# An antibody Fv against a bacterial HicB-like antitoxin

The target was a bacterial HicB-like antitoxin domain-containing protein.

Target sequence: MKFKAVIRKGEDFGYVAEVPSLPGCVSQGDSIRKAIANIKEAIGLYIEDMKPEEIKKAADSKTELYEIAV

Starting Fv, with each chain numbered sequentially: VH: QVQLQESGPGLVKPSETLSLTCTVSGGSISSSDLRWGWIRQPPGKGLEWIGSINHSGSANYNPSLKSRVTISVDTSKNQFSLKMNSMTAADTAVYYCARRNTREYYSDGVRQYGPYPYWGQGTLVTVSS VL: QSALTQPPSVSGAPGQRVAISCTGSSANAESLGKKHWYQQLPRTAPKLLIYGEDKRPSGVPDRFSGSQSGTSASLVITGLQPEDEADYFCQSFLLSEVATVFGTGTKVTVL

Predicted structure:
């Protein structure tokens, strides 16, 4: 299964990761590679207490990212 | 000093159900930061994780065993239990209970999926007619 | 579960260096978390030896060290001693199955 993560630059340096389909599931790292590794751990801890059908819905999220001209 | 102790029958007949209990002393099973696990080891073979449970009864299972395993918790007795149906000779193993902390952090403040640092001594369960 | 593969055995003479690999399958490699290591002496429960890839609990000698590169982890024993003869297991979390997984185990023999 796969989860969509949003990774963005931190305040001064480093990166912050979050999973939109898992509210409050966040992590960080000093590189994109480390942020990806750390968000995997955060996802594991988050889903350990979830029901299987809830996990599947969160993993199969239909969320898409669009650029909107203004 | 948390201690975990397995108890239950050492001999189970084929097709019958195994029932084991882990009694926790020196700590509380009601803590929301802990998960309690069952792990087994056939003689001369490796470790196989069976499943884990938290204080509220939320359980996770090894997919290969899930259809015949139930883990339960009784916070009033400070115990958690394993029930495994349809036992066969392949289920002969030492069965361990163990504890994992879910609120562990690396030195950089990032949460981690932690190890099982606390184990019971194990109990041998033999499946034989 | 064979999601984590270790060599069945390694051996070395006293004082030598041995290394034990712990490798996820290609199908599971992207779903594995950080690795931990256990030592199991004969007829005893496993004992936590390394956690979080490279951290030693109090009381574990510094001749034991752990590392990870990519999806593969390694346990290294330097200055091998007779009491190090034991079974060694790695352990991780498999996100795709929401499950704890143990490696296949390695017997270390001291010659």
């Amino acid at each position: 299964m796969k989860f969509k993560a949003v990774i963005r630059k931190g305040e001064d340096f480093g990166y912050v990761a979050e999973v939109p389909s898992l509210p409050g599931c966040v992590s960080q790292g000093d590189s994109i590679r480390k942020a990806i590794a750390n968000i995997k751990e955060a996802i594991g801890l988050y889903i350990e207490d979830m029901k299987p059908e809830e996990i599947k819905k969160a993993a199969d999220s239909k969320t898409e990212l669009y650029e909107i001209a203004v | 000093q948390v201690q975990l102790q397995e108890s239950g029958p050492g001999l189970v007949k084929p097709s019958e159900t195994l029932s084991l209990t882990c009694t926790v002393s020196g700590g509380s099973i009601s803590s929301s930061d802990l998960r309690w696990g069952w792990i087994r080891q056939p003689p001369g073979k490796g470790l196989e994780w069976i499943g884990s449970i938290n204080h509220s009864g939320s359980a996770n299972y090894n997919p290969s065993l899930k259809s015949r395993v139930t883990i339960s918790v009784d916070t009033s007795k400070n115990q958690f239990s394993l029930k495994m149906n349809s036992m066969t000779a392949a289920d002969t193993a030492v069965y361990y209970c163990a504890r994992r902390n879910t609120r562990e952090y690396y030195s950089d403040g990032v949460r981690q999926y932690g190890p099982y640092p606390y184990w019971g001594q194990g109990t041998l369960v033999t499946v034989s007619s | 579960q064979s999601a984590l593969t270790q060599p069945p055995s390694v051996s070395g003479a006293p004082g030598q260096r041995v290394a034990i690999s712990c490798t996820g399958s290609s199908a599971n490699a992207e779903s594995l978390g950080k690795k931990h290591w256990y030592q199991q002496l004969p007829r005893t429960a496993p004992k936590l030896l390394i956690y979080g890839e490279d951290k030693r609990p109090s009381g574990v000698p510094d001749r034991f060290s752990g590392s990870q590169s990519g999806t593969s982890a390694s346990l290294v024993i330097t200055g091998l001693q007779p009491e190090d003869e034991a079974d060694y297991f790695c352990q991780s979390f498999l996100l795709s199955e929401v499950a704890t997984v143990f490696g296949t185990g390695t017997k270390v023999t001291v010659l």

Every structure and effect described here came from comparing computed models, and none was measured.

## Around target Ile47, Glu48 and Asp49

Round 1 combined VH N54D with VL L95Y. VH Asn54 had hydrogen-bonded to target Asp49, and VL Leu95 had rested against target Ile43 and Ile47. The pair greatly weakened predicted affinity, and no reliable binding pose emerged. An aspartate probably repelled Asp49, and tyrosine may have crowded the isoleucines, but neither swap was tested alone.

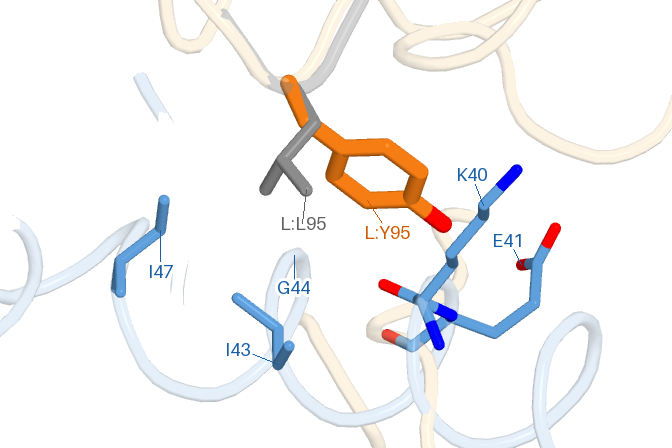
VL L95Y overlaid on the earlier pose near target Lys40, Glu41, Ile43, Gly44 and Ile47, with the old side chain gray, the new one orange and target residues blue. Dashes in these pictures mark polar contacts in a single prediction; the text counts only contacts that most of the models share.

Round 2 tried VH N60H, replacing an asparagine that hydrogen-bonded to the backbone of target Glu48. Predicted binding suffered. The Fv could not be placed with confidence, though a bulkier ring may have been unable to make the same bond.

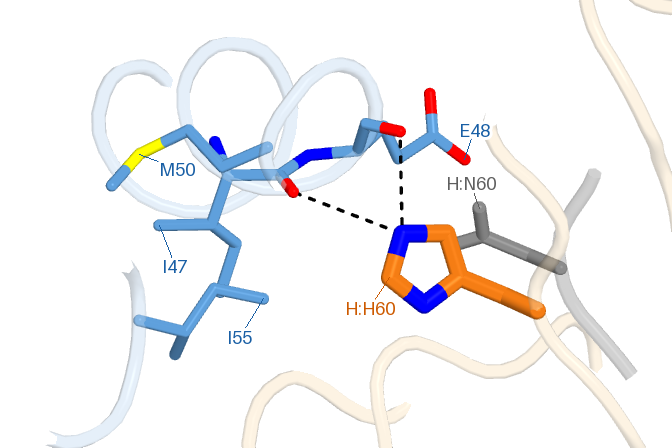
VH N60H beside target Ile47, Glu48, Met50 and Ile55.

## Along the helix from target Ala37 to Glu48

Round 3 made VL K34P/L94D. VL Lys34 had hydrogen-bonded to target Asn38 and held target Glu41 through packing and a backbone hydrogen bond; VL Leu94 had no stable contact. Judged against the current lead, modelled binding was about the same, and neither swap was kept. The pose shifted, setting the proline against target Ala37, Asn38 and Glu41. VH Gly114 and VL His36 gained hydrogen bonds to Glu41 while VH Tyr113 let go of target Glu48, so gains and losses may have cancelled.

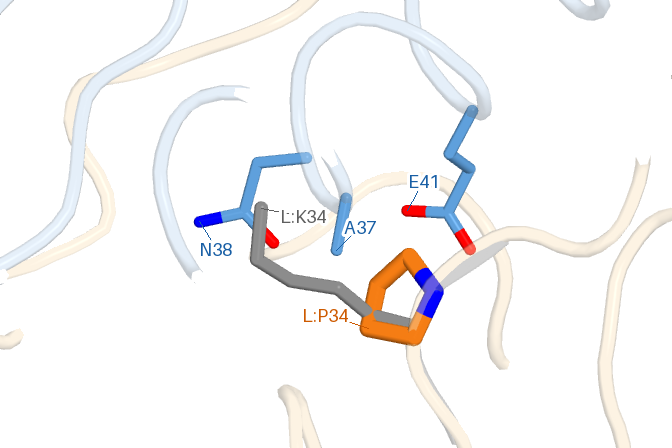
VL K34P near target Ala37, Asn38 and Glu41, with the old binder overlaid on the new pose.

Round 4 made VH R35Y/R100G. Both arginines had formed salt bridges with target Glu48, and VH Arg35 another with target Asp49. The computed binding call was a large loss. No dependable pose remained, plausibly because this acidic patch had lost two positive partners.

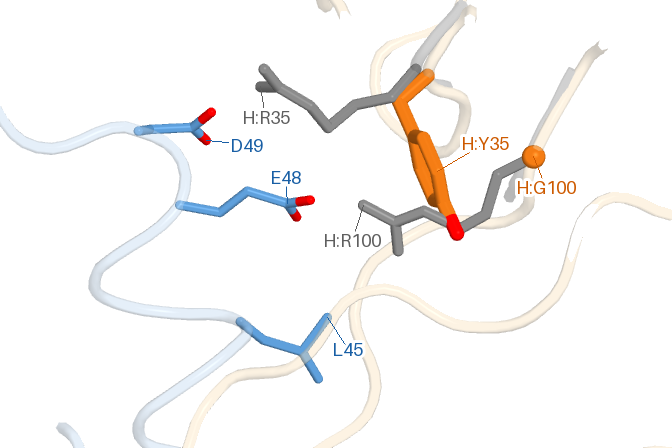
VH R35Y/R100G overlaid on the earlier pose near target Leu45, Glu48 and Asp49.

Round 5 introduced VH T102V/G114N. The threonine had grazed target Leu45 and Glu48, while the glycine had no lasting contact. The pair made for a better predicted binder and became the current lead. Contacts at both positions stayed as they were, but VL Val98 now also reached Glu48. The benefit may have come indirectly through the shape of CDR-H3, and could not be assigned to either swap.

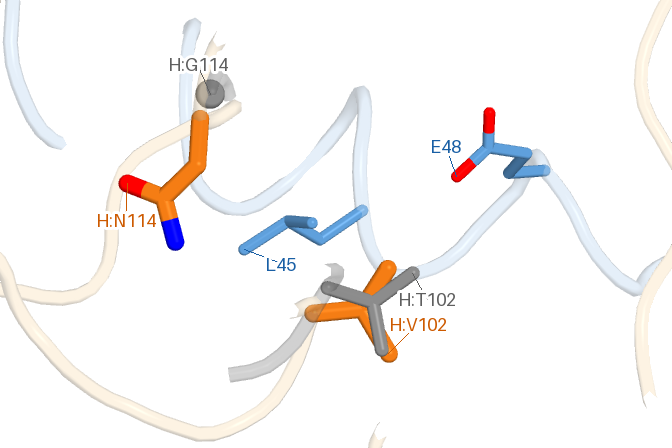
VH T102V/G114N with target Leu45 and Glu48.

Round 6 paired VH R35P with VL V98T, changing the arginine that bridged target Glu48 and Asp49 and the valine lying against target Ile47 and Glu48. Predicted binding deteriorated sharply, leaving no trustworthy pose. Proline removed a charge and may have distorted the backbone, while threonine brought a hydroxyl to a largely nonpolar contact.

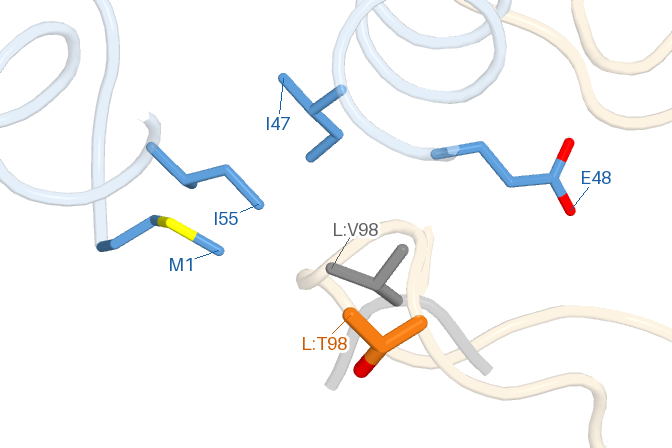
VL V98T overlaid on the earlier pose near target Met1, Ile47, Glu48 and Ile55.

Round 7 tested VH R35Q/S58H, replacing the same arginine and a serine that skimmed target Glu48 and Asp49. Predicted affinity fell steeply, and the pose was unresolved. Glutamine can donate hydrogen bonds but cannot form salt bridges. All three replacements of VH Arg35 thus suggested a need for its charge, although each came with a second swap.

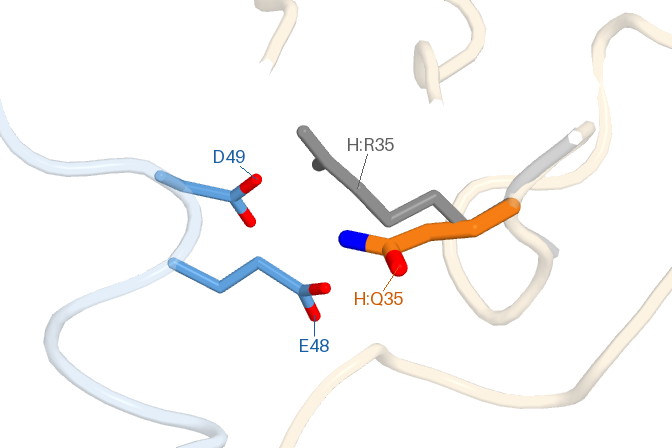
VH R35Q overlaid on the earlier pose beside target Glu48 and Asp49.

## CDR-L1 and target Lys40 and Glu41

Round 8 made VL L32R, at a leucine that only brushed target Lys40. Modelled binding suffered badly. There was no reliable pose to inspect, but repulsion between arginine and that lysine was a reasonable explanation.

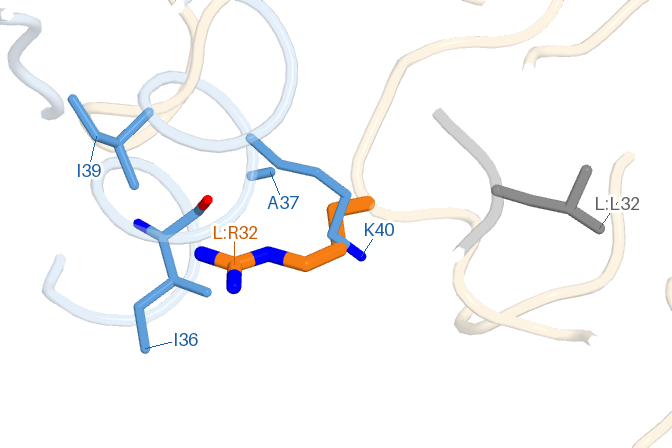
VL L32R overlaid on the earlier pose near target Ile36, Ala37, Ile39 and Lys40.

Round 9 combined VH P115A with VL K34P. VH Pro115 had no stable contact, and VL Lys34 still engaged target Asn38 and Glu41. Judged against the current lead, the pair improved predicted binding, and both swaps were carried forward. VL Pro34 lay against target Ala37 and Glu41. That glutamate gained hydrogen bonds from VL His36 and the VH Asn114 backbone, while losing one from VH Tyr113. Round 3 had shown similar new bonds without a net gain, so the accompanying swaps or the newer lead probably mattered.

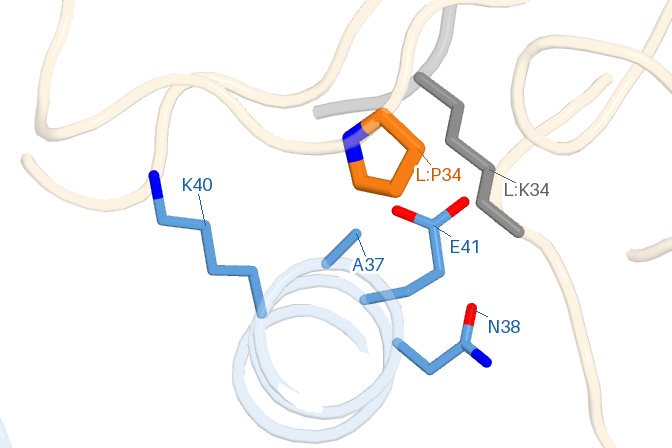
VL K34P with target Ala37, Asn38, Lys40 and Glu41.

Round 10 tried VL G33L, where glycine had scarcely reached target Lys40. The computed binding call was a gain, and this variant became the current lead. Leucine packed against target Lys40 and Glu41, probably covering the nonpolar stems of these charged side chains. Elsewhere, VH Asp108 gained a salt bridge to target Arg8 and a hydrogen bond to the backbone of target Glu11, despite approaching that residue's negative charge. These gains apparently outweighed the lost bonds from VL Glu30 to target Lys40 and from VL Glu53 to target Lys34.

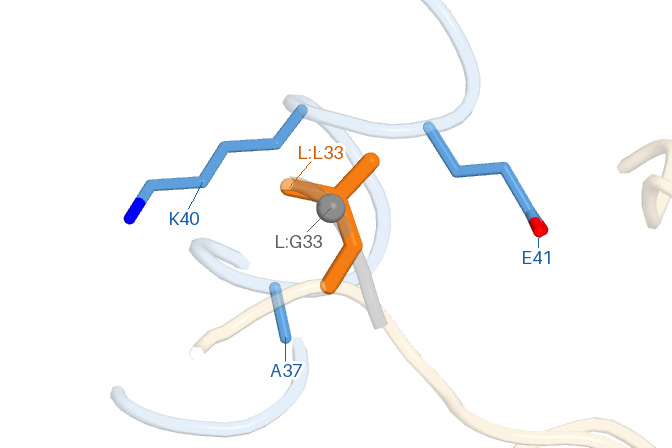
VL G33L with target Ala37, Lys40 and Glu41.

## CDR-H3 and the interface rim

Round 11 made VH A59T/Q112P. The alanine had no persistent contact, and the glutamine lightly touched target Glu41 and Leu45. The pair made for a much worse predicted binder. Threonine stayed off the target and proline settled against Leu45, but VH Asp108 lost its bonds to target Arg8 and Glu11, suggesting a rearranged loop.

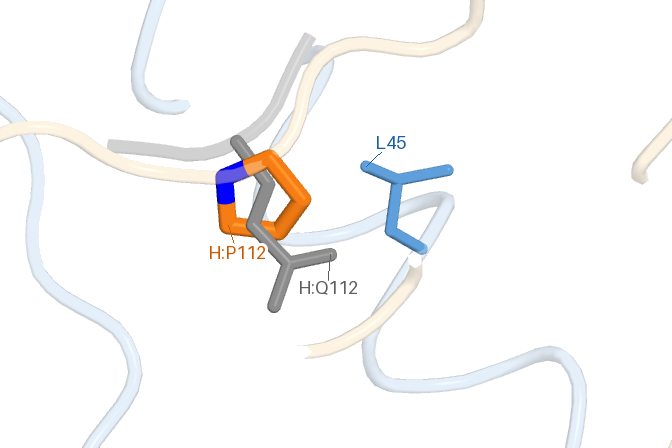
VH Q112P beside target Leu45.

Round 12 tested VH Q112P alone, at the same lightly engaged glutamine. Modelled binding deteriorated severely, so this swap was sufficient for a large loss. Proline only grazed target Glu41 and Leu45, while three contacts disappeared: VH Ser58 with target Asp49, VH Tyr106 with target Gln28, and VH Asp108 with target Arg8. Proline's restricted backbone probably misdirected the loop tip.

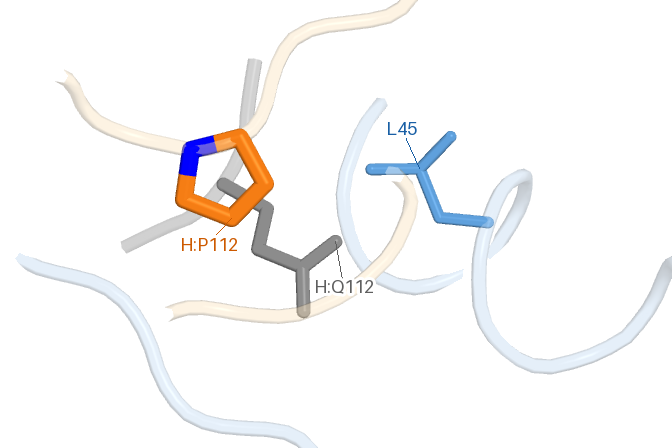
VH Q112P with target Leu45 drawn.

Round 13 made VH Y113N. By then, the tyrosine had only glancing contact with target Asn38, Glu41 and Leu45. The swap greatly weakened predicted affinity. Asparagine still brushed Glu41 and Leu45, and some new packing appeared nearby, but VH Tyr106 and Asp108 lost their holds on target Gln28, Arg8 and Glu11. The aromatic ring may have braced the loop.

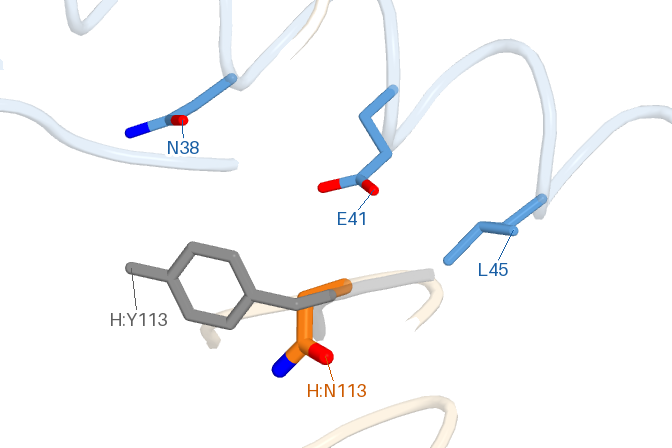
VH Y113N with target Asn38, Glu41 and Leu45.

Round 14 tried VH E104I, at a glutamate with no consistent target contact. Predicted binding suffered heavily. Isoleucine made no stable contact either, yet the same loop-tip interactions vanished. A branched, nonpolar side chain may have altered the loop's preferred shape.

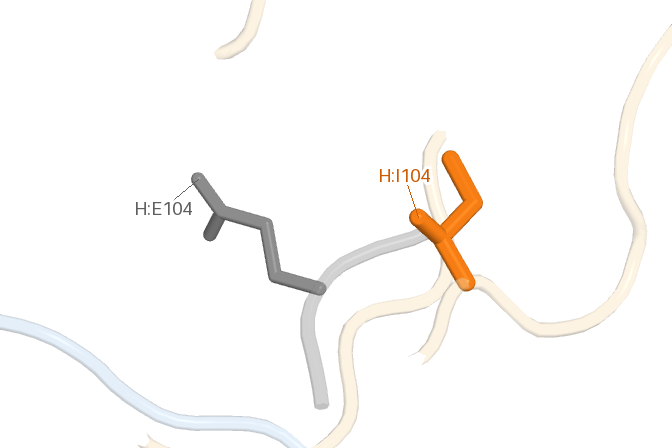
VH E104I, with the old binder overlaid on the new pose and no target residue close enough to draw.

Round 15 joined VH Q112P to VL K55E. The glutamine had skimmed target Glu41 and Leu45, and the lysine had no regular target partner. Judged against the current lead, modelled binding was greatly diminished. Proline now met target Ala42 and the new glutamate stayed unengaged, while VH Tyr106 and Asp108 again lost contacts. Given round 12, the proline was probably explanation enough.

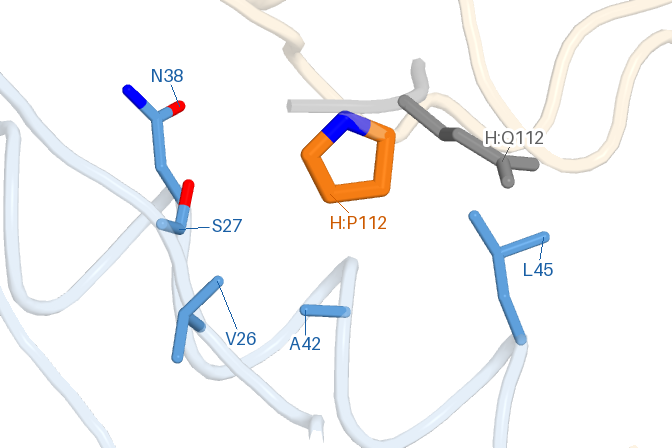
VH Q112P with target Val26, Ser27, Asn38, Ala42 and Leu45.

Round 16 combined VH Y116F with VL K55E, at two positions without stable target contacts. The computed binding call was a loss. Neither new residue engaged the target, and the contacts did not explain the result.

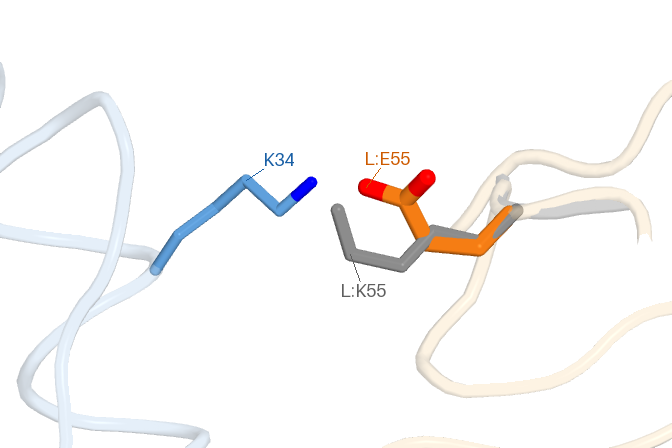
VL K55E with target Lys34.

## The interface as a whole

The best design was the lead from round 10, carrying VH T102V/G114N/P115A and VL G33L/K34P. It was predicted to bind far better than the starting Fv, with moderate confidence in its modelled interface.

Final Fv: VH: QVQLQESGPGLVKPSETLSLTCTVSGGSISSSDLRWGWIRQPPGKGLEWIGSINHSGSANYNPSLKSRVTISVDTSKNQFSLKMNSMTAADTAVYYCARRNVREYYSDGVRQYNAYPYWGQGTLVTVSS VL: QSALTQPPSVSGAPGQRVAISCTGSSANAESLLPKHWYQQLPRTAPKLLIYGEDKRPSGVPDRFSGSQSGTSASLVITGLQPEDEADYFCQSFLLSEVATVFGTGTKVTVL

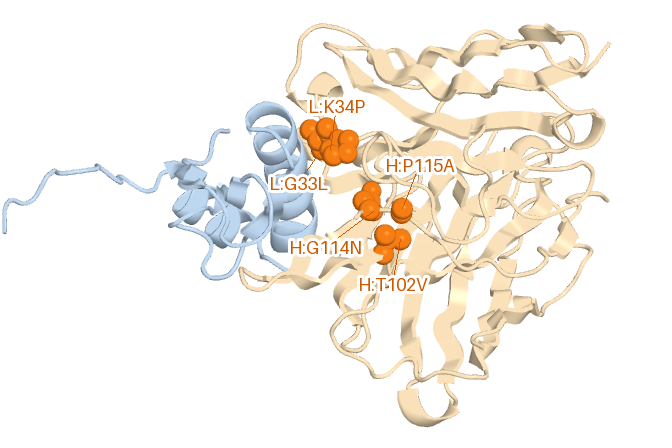
The final complex, with the target pale blue, the binder pale orange and side chains that differ from the start as orange spheres.

The predictions favored meeting target Glu48 and Asp49 with positive charge from VH Arg35 and Arg100, supported by small, neutral hydrogen-bonding residues at VH Asn54, Ser58 and Asn60. Along the target helix, nonpolar VL Phe93, Leu95 and Val98 covered Gly44, Ile43 and Ile47, respectively. VL Leu33 and Pro34 packed around target Glu41, which took hydrogen bonds from VL His36 and the VH Asn114 backbone. At the rim, acidic VL Glu53 and Asp54 paired with target Arg33 and Lys34.

The models also favored a CDR-H3 shape that brought aromatic VH Tyr106 to target Phe13 and Gln28, and acidic VH Asp108 to target Arg8. They argued against histidine at VH 60, arginine at VL 32 and, on the evidence of paired swaps, removing the two VH arginines or adding an acid beside target Asp49. They strongly disfavored VH E104I, Q112P and Y113N, at positions that touched the target little or not at all but seemed to hold the loop tip in place.